# Editing a nanobody against an Actinomycetota cyclase

The target is a cyclase from Actinomycetota, or possibly one domain of it, and the binder is a 113-residue nanobody.

Target sequence: MTTLRIEHPTPDYDAWKQVFDADPLGREQSGVRGYRILRSVGDPTLVMIDLDFDSAGEAESFLTRLRVLWQSNPLLTGNPKARVVETAESKDY

Starting nanobody: DVQLQASGGGSVQAGGSLRLSCVASQNISSFIVLGWYRQVPGSQRERVALISVVFTNYAGSVEGRFTISRDNAKNSIYLQMNNLKPEDSAVYYCRALGYGSYWGQGTQVTVSS

A model of the two together, with the target as the first chain:
Amino acid sequence: MTTLRIEHPTPDYDAWKQVFDADPLGREQSGVRGYRILRSVGDPTLVMIDLDFDSAGEAESFLTRLRVLWQSNPLLTGNPKARVVETAESKDY
Amino acid sequence: DVQLQASGGGSVQAGGSLRLSCVASQNISSFIVLGWYRQVPGSQRERVALISVVFTNYAGSVEGRFTISRDNAKNSIYLQMNNLKPEDSAVYYCRALGYGSYWGQGTQVTVSS
Repeated sequence: MTTLRIEHPTPDYDAWKQVFDADPLGREQSGVRGYRILRSVGDPTLVMIDLDFDSAGEAESFLTRLRVLWQSNPLLTGNPKARVVETAESKDY
Repeated sequence: DVQLQASGGGSVQAGGSLRLSCVASQNISSFIVLGWYRQVPGSQRERVALISVVFTNYAGSVEGRFTISRDNAKNSIYLQMNNLKPEDSAVYYCRALGYGSYWGQGTQVTVSS
């Protein structure tokens, strides 16, 4: 499983979330299998998003389109960081 | 405080065309996403078409038949609806999304067999 892991600040979580929920890029059509939105406990301005894909190629293609969207309104996402990652290990206790 | 006025709805026979318009009270270039949604009674509003600066997104049921466009000079977005089907009958709402979510009042589209 390949994950596109994103983090960025947002000055207005509700406004950011409304844009996210509108899904302007078409997450499912683009190969996103699922997602998680995470909030930092210690920093209420920080948002993290994991988007799961079947392949790194799909994740990289989506990231390219997502960077264009971020440039259209940087006030909601600041200077985002993104990485394409693979799960190396997972364990439940 | 953003006003959206949707128009262009009406009645048409199946296979026909309509063009919806939505005029905003502010420059539409200040919004991240603009679009059209539709609602039949008893259902939630469903996404029909979205437009941003560089891309568009369509619901699968309308892809190839509907085209969203924008005209920044007229503060307007449009939905060209071709090859209409009875299942396209709904109230159509325009939406502008940025530092807030704003909805038009809706325009009725009725497609008869």

The site comprises two helical stretches of the target and their adjoining loops. One runs from Ala15 through Gln18, Val19 and Ala22 into a loop bearing Asp23, Pro24 and Leu25. The other runs from Arg65 through Val68, Leu69 and Ser72 into a loop bearing Asn73, Leu75 and Leu76. Numbering is sequential along each chain and follows no antibody scheme.

All structures and binding outcomes here are computational estimates, and none has been measured. Each trial makes one edit to the best nanobody so far, called the reference, which at first is the starting design.

## Trial 1: V54I

Problem: Val54, in the binder's CDR2 loop, rests against target Val68. What does one more carbon do in V54I?

Solution: The prediction is about level, and the reference stays. Ile54 meets the same Val68, so the extra carbon apparently finds little to add.

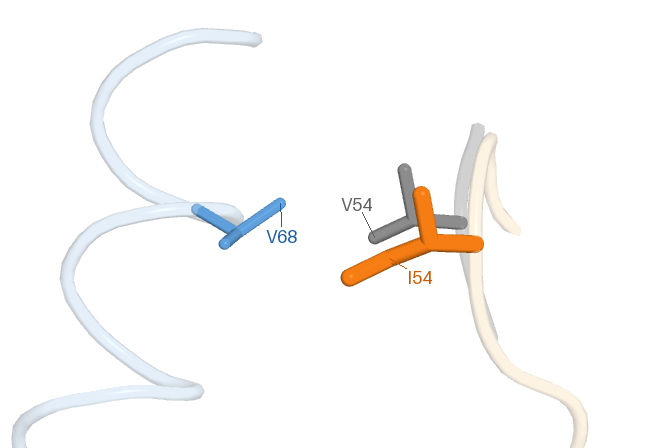
V54I beside target Val68, with the old side chain in gray, the new one in orange and target residues in blue. Dashes in these pictures mark polar contacts in a single prediction; only those that persist from model to model count as bonds in the text.

## Trial 2: Y99R

Problem: Tyr99 in CDR3 lies against target Leu75 and Leu76 and hydrogen-bonds to the Leu75 backbone. How does Y99R fare, trading the ring for a long, charged side chain?

Solution: It comes out roughly even and is not kept. Arg99 only grazes target Asp12, Ala15 and Leu75, which suggests that tyrosine's particular contacts are replaceable.

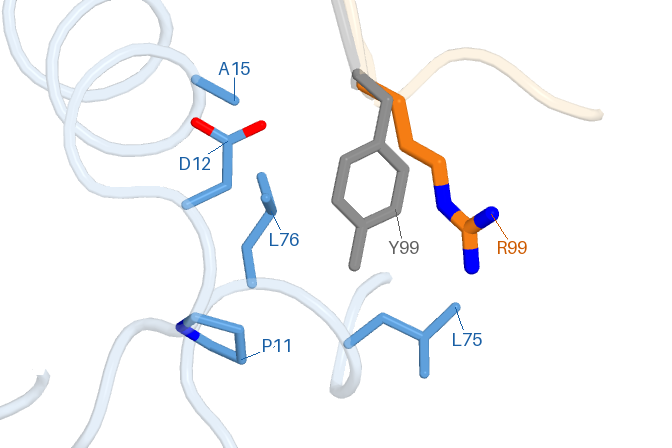
Y99R with target Pro11, Asp12, Ala15, Leu75 and Leu76.

## Trial 3: S101D

Problem: Ser101 in CDR3 just brushes target Gln18. What happens when S101D places a negative charge there?

Solution: The variant is a better predicted binder and becomes the reference. Asp101 sits more fully against Gln18. Its longer polar side chain may suit the glutamine amide, though that contact alone is thin evidence for a cause.

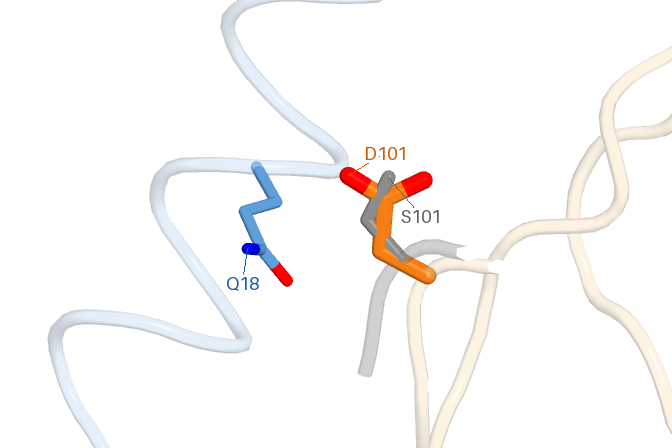
S101D beside target Gln18.

## Trial 4: Y99G

Problem: Binder Tyr99 still covers target Leu75 and Leu76. What follows when Y99G removes its side chain?

Solution: The design falls far behind in the prediction and is dropped. No reliable bound arrangement emerges. Glycine probably leaves the two leucines uncovered and makes CDR3 more flexible, whereas even arginine supplies some bulk.

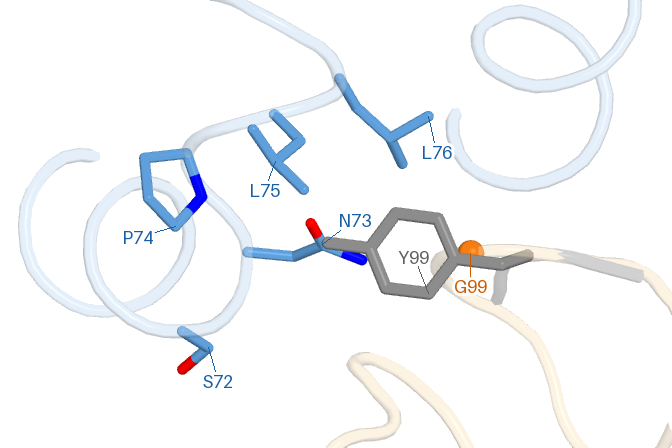
Y99G with the target stretch from Ser72 to Leu76.

## Trial 5: N57K

Problem: Asn57 in CDR2 hydrogen-bonds to the backbone of target Asp23. What does N57K do, bringing a positive charge near that acidic residue?

Solution: The edit is expected to hurt greatly, so Asn57 stays. The nanobody can no longer be placed with confidence. The original bond is to the backbone, and a short amide may fit that geometry where a long lysine cannot, whatever its charge.

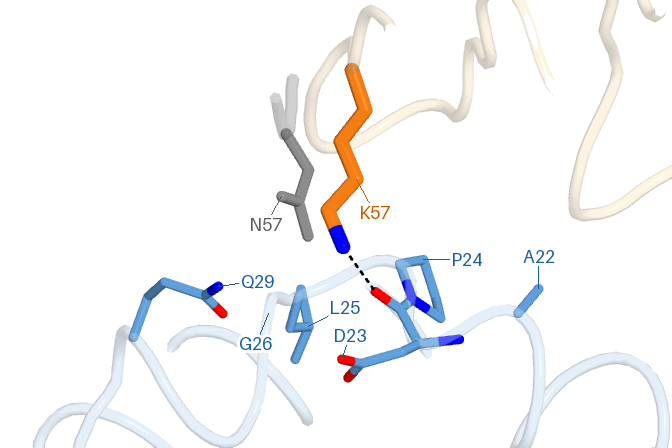
N57K with target Ala22 through Gly26, and Gln29.

## Trial 6: Y58F

Problem: Tyr58 in CDR2 makes glancing contact with target Gln29. What is the effect of deleting its hydroxyl with Y58F?

Solution: Predicted binding is essentially unchanged, and the reference stands. Phe58 has no consistent partner on the target, so the hydroxyl seems to contribute little.

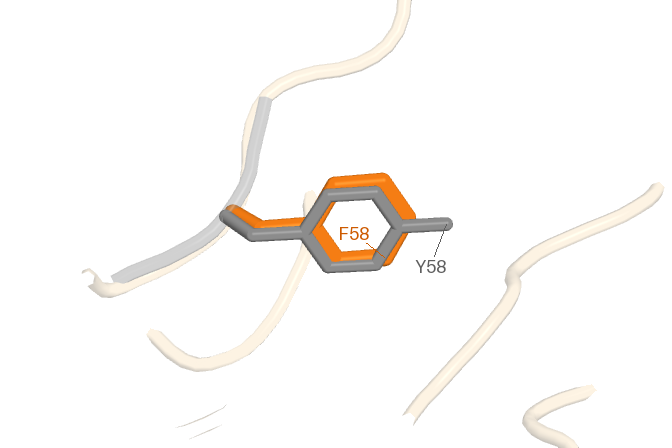
Y58F, with no target residue near enough to be drawn.

## Trial 7: Y99L

Problem: The ring of binder Tyr99 leans on target Leu75 and Leu76. How does the smaller, aliphatic side chain of Y99L compare?

Solution: It comes out ahead in the prediction, and Y99L joins S101D in the reference. Leu99 nestles against Leu76, while binder Val54 loses contact with target Val68. Leucine plausibly matches this nonpolar patch better than tyrosine or arginine while keeping the bulk that glycine lacks.

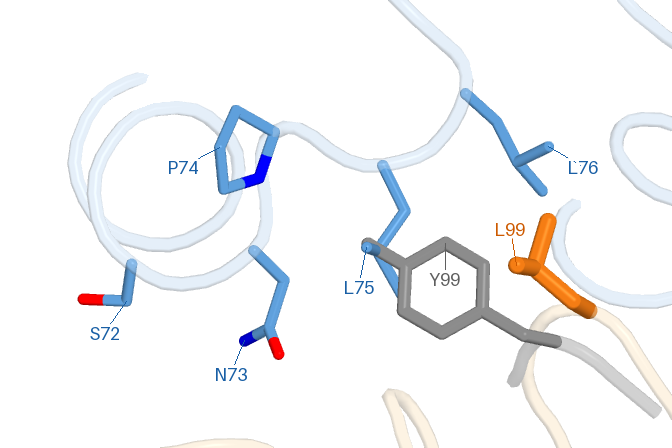
Y99L with target Ser72, Asn73, Pro74, Leu75 and Leu76.

## Trial 8: D101S

Problem: In this reference, binder Asp101 only skims target Gln18. What happens when D101S restores the serine?

Solution: The result is a poorer predicted binder, so Asp101 remains. Ser101 hydrogen-bonds to Gln18 and binder Val54 regains target Val68, so the contacts do not explain the loss. Aspartate is nonetheless favored with either tyrosine or leucine at position 99.

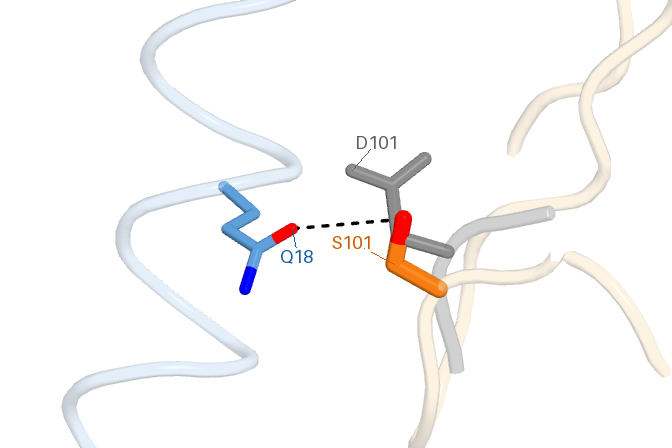
D101S beside target Gln18.

## Trial 9: L97I

Problem: Leu97 in CDR3 presses on target Gln18 and Val19. What comes of L97I, which keeps the size but moves the branch point?

Solution: The variant is a much poorer predicted binder and is set aside. Ile97 keeps both partners, and CDR2 gains contacts with target Pro24, Val68 and Leu69, but binder Leu99 loses target Leu76. Branching next to the backbone may shift CDR3 at a cost those gains cannot repay.

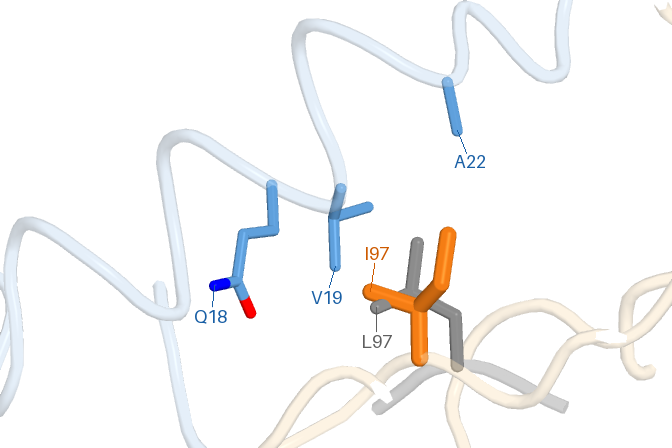
L97I with target Gln18, Val19 and Ala22.

## Trial 10: R95W

Problem: Arg95 in CDR3 donates a hydrogen bond to target Gln18. How does a broad aromatic ring fare there in R95W?

Solution: It lands far behind in the prediction, and Arg95 is retained. The modelled complex is too uncertain for its contacts to be read. Rigid tryptophan probably gives up the bond to Gln18 and crowds its neighbors.

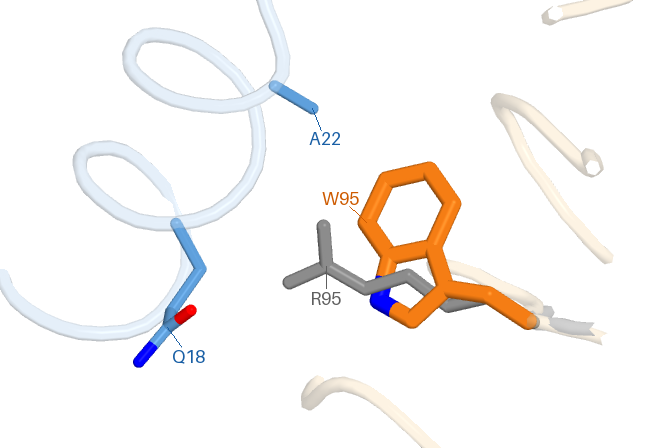
R95W laid onto the reference's pose, with target Gln18 and Ala22.

## Trial 11: I32Y

Problem: Ile32 in CDR1 bridges both halves of the site, touching target Val19, Asn73 and Leu76. What does the larger side chain of I32Y do?

Solution: It is expected to hurt badly and is not adopted. Tyr32 touches the same residues, and binder Val54 regains target Val68, so the contacts offer no clear cause. One possibility is that the space is too snug for a ring.

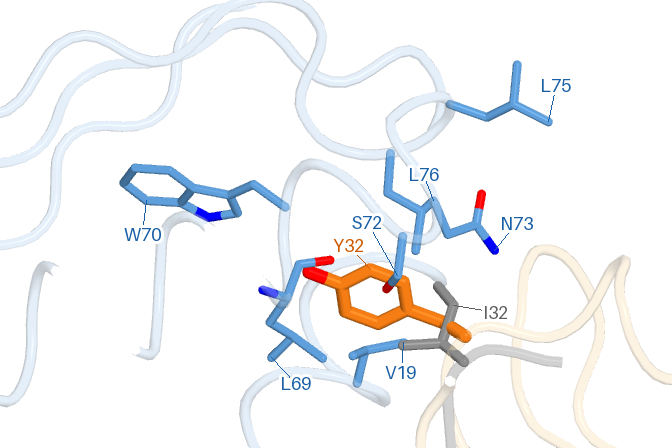
I32Y among target residues including Val19, Leu69, Asn73 and Leu76.

## Trial 12: G98L

Problem: Gly98 in CDR3 lightly touches target Ala15, Val19 and Leu76. What if G98L offers these nonpolar residues a side chain?

Solution: Predicted binding is far poorer, so the glycine stays. Leu98 merely grazes target Ala15, Val19 and Asn73, although binder Val54 recovers target Val68. The loop may need glycine's small size or backbone freedom to seat the leucines on either side.

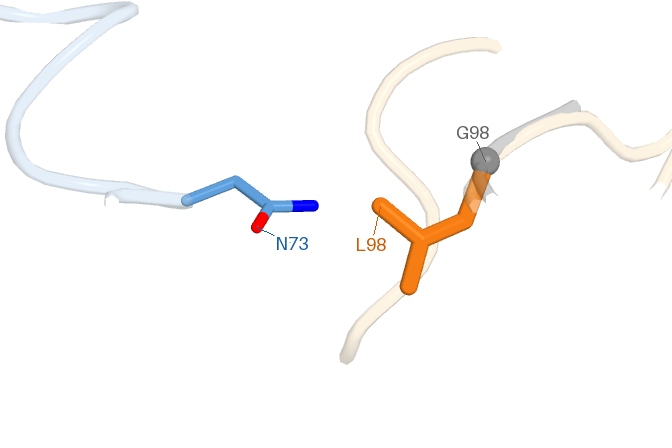
G98L beside target Asn73.

## Trial 13: S52A

Problem: Ser52 in CDR2 makes faint contact with target Pro24 and Leu69. What changes when S52A removes its hydroxyl?

Solution: The edit is expected to help, and it enters the reference alongside Y99L and S101D. Ala52 settles against Pro24. A methyl group likely suits the nonpolar proline ring better than a hydroxyl, which is costly to bury without a partner.

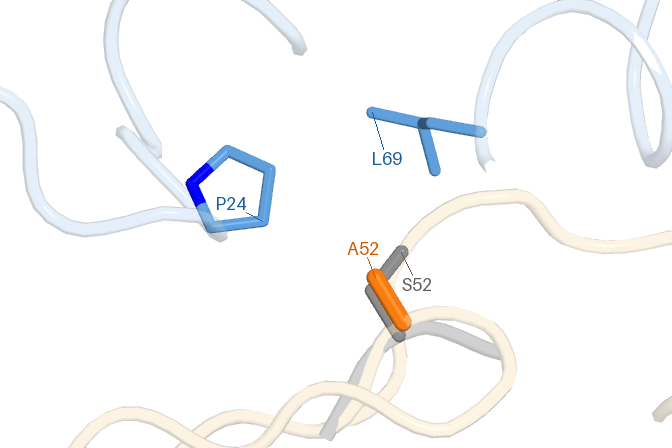
S52A with target Pro24 and Leu69.

## Trial 14: F55L

Problem: Phe55 in CDR2 now spreads over target Leu25, Arg65 and Val68. How does F55L compare, nonpolar but without a ring?

Solution: It comes out behind in the prediction, and Phe55 is kept. Leu55 holds Leu25 and Val68 but misses Arg65. Elsewhere, binder Ala52, Val53 and Asn57 lose their contacts with target Pro24, Leu69 and Asp23 respectively, while binder Leu50 reaches Pro24 and new hydrogen bonds form to target Gln29. The ring seems to hold CDR2 in position.

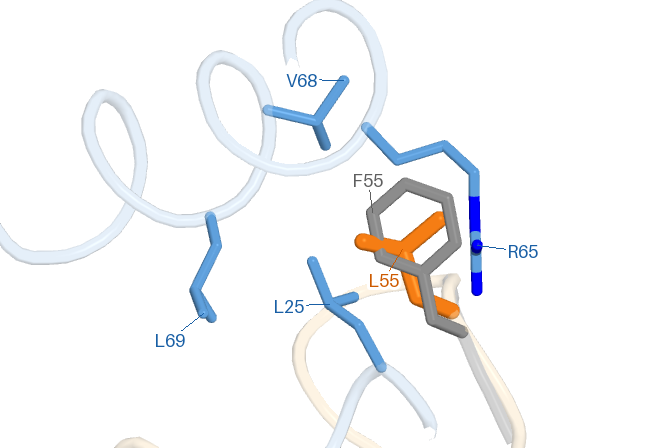
F55L with target Leu25, Arg65, Val68 and Leu69.

## Trial 15: V33Y

Problem: Val33 in CDR1 sits against target Pro24. What results when V33Y presents an aromatic ring to that proline?

Solution: The variant is a far poorer predicted binder and is discarded. It has no dependable modelled position on the target. Aromatic rings often stack well on proline, but here there is probably too little room.

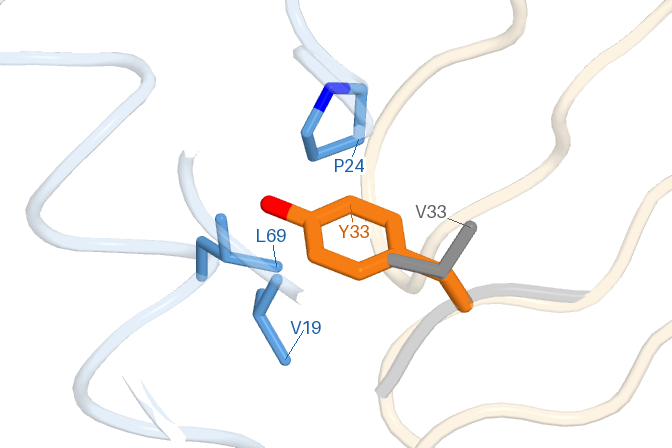
V33Y laid onto the reference's pose, with target Val19, Pro24 and Leu69.

## Trial 16: V53N

Problem: Val53 in CDR2 lies against target Leu69 and Ser72. What does the polar amide of V53N do there?

Solution: The prediction is about a tie, so the reference keeps valine. Asn53 hydrogen-bonds to Ser72 and the backbone of target Val68, while binder Asn57 loses its bond to target Asp23. The gains and losses appear to cancel.

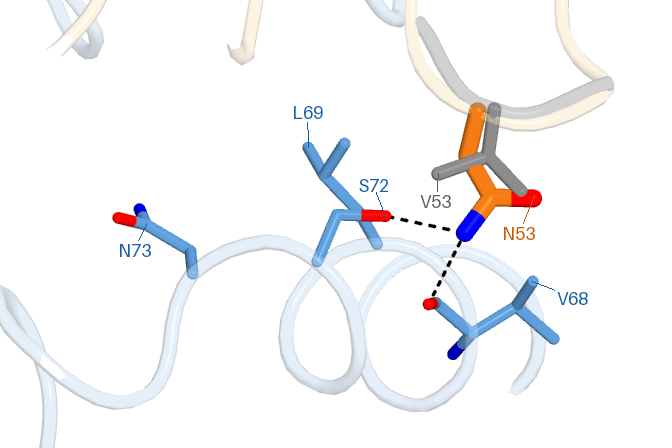
V53N with target Val68, Leu69, Ser72 and Asn73.

## Trial 17: L97F

Problem: Binder Leu97 rests on target Gln18 and Val19. How does the larger, flatter side chain of L97F fare?

Solution: It finishes far behind in the prediction, and Leu97 stays. Phe97 keeps Gln18 but trades Val19 for target Ala22. Binder Val33 moves from target Pro24 to Val19, binder Asn57 meets Pro24, and binder Val53 loses target Ser72. As with isoleucine, a different shape here seems to disturb the wider interface.

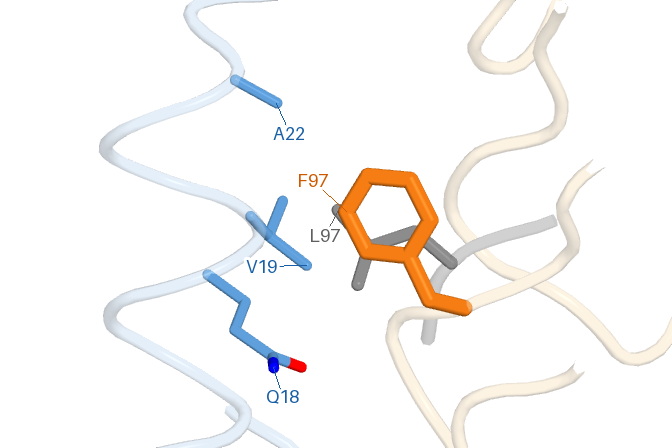
L97F with target Gln18, Val19 and Ala22.

## The resulting design

The best design overall carries S52A, Y99L and S101D. It is a far better predicted binder than the starting nanobody, and its interface is modelled with confidence.

Final nanobody: DVQLQASGGGSVQAGGSLRLSCVASQNISSFIVLGWYRQVPGSQRERVALIAVVFTNYAGSVEGRFTISRDNAKNSIYLQMNNLKPEDSAVYYCRALGLGDYWGQGTQVTVSS

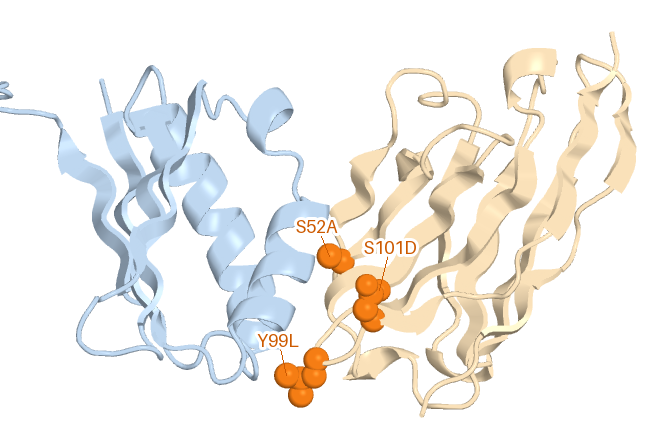
The whole final complex, with the target in pale blue, the binder in pale orange and the side chains of Ala52, Leu99 and Asp101 as orange spheres.

## What this target wants from a binder

The predictions favor a mostly nonpolar surface of closely fitted side chains. In CDR1, Ile32 spans target Val19, Asn73 and Leu76, and compact Val33 meets target Pro24. In CDR2, they favor a small, nonpolar Ala52 against that same proline, aromatic Phe55 across target Leu25, Arg65 and Val68, and the short amide of Asn57 at the backbone of target Asp23. In CDR3, they favor Leu97 on target Gln18 and Val19 and Leu99 on target Leu75 and Leu76, with glycine between them. Binder Arg95 and Asp101 are also preferred near target Gln18, the latter for reasons the contacts leave open.

Binder positions 53, 54 and 58 each tolerate the one alternative tried. The predictions argue against adding bulk at 32, 33 or 98, reshaping Leu97, replacing the ring at 55 with leucine, stripping the side chain from 99, and putting lysine at 57 or tryptophan at 95. On this target, a new contact or hydrogen bond does not by itself mean better predicted binding, so each edit is best judged by its effect on the whole interface.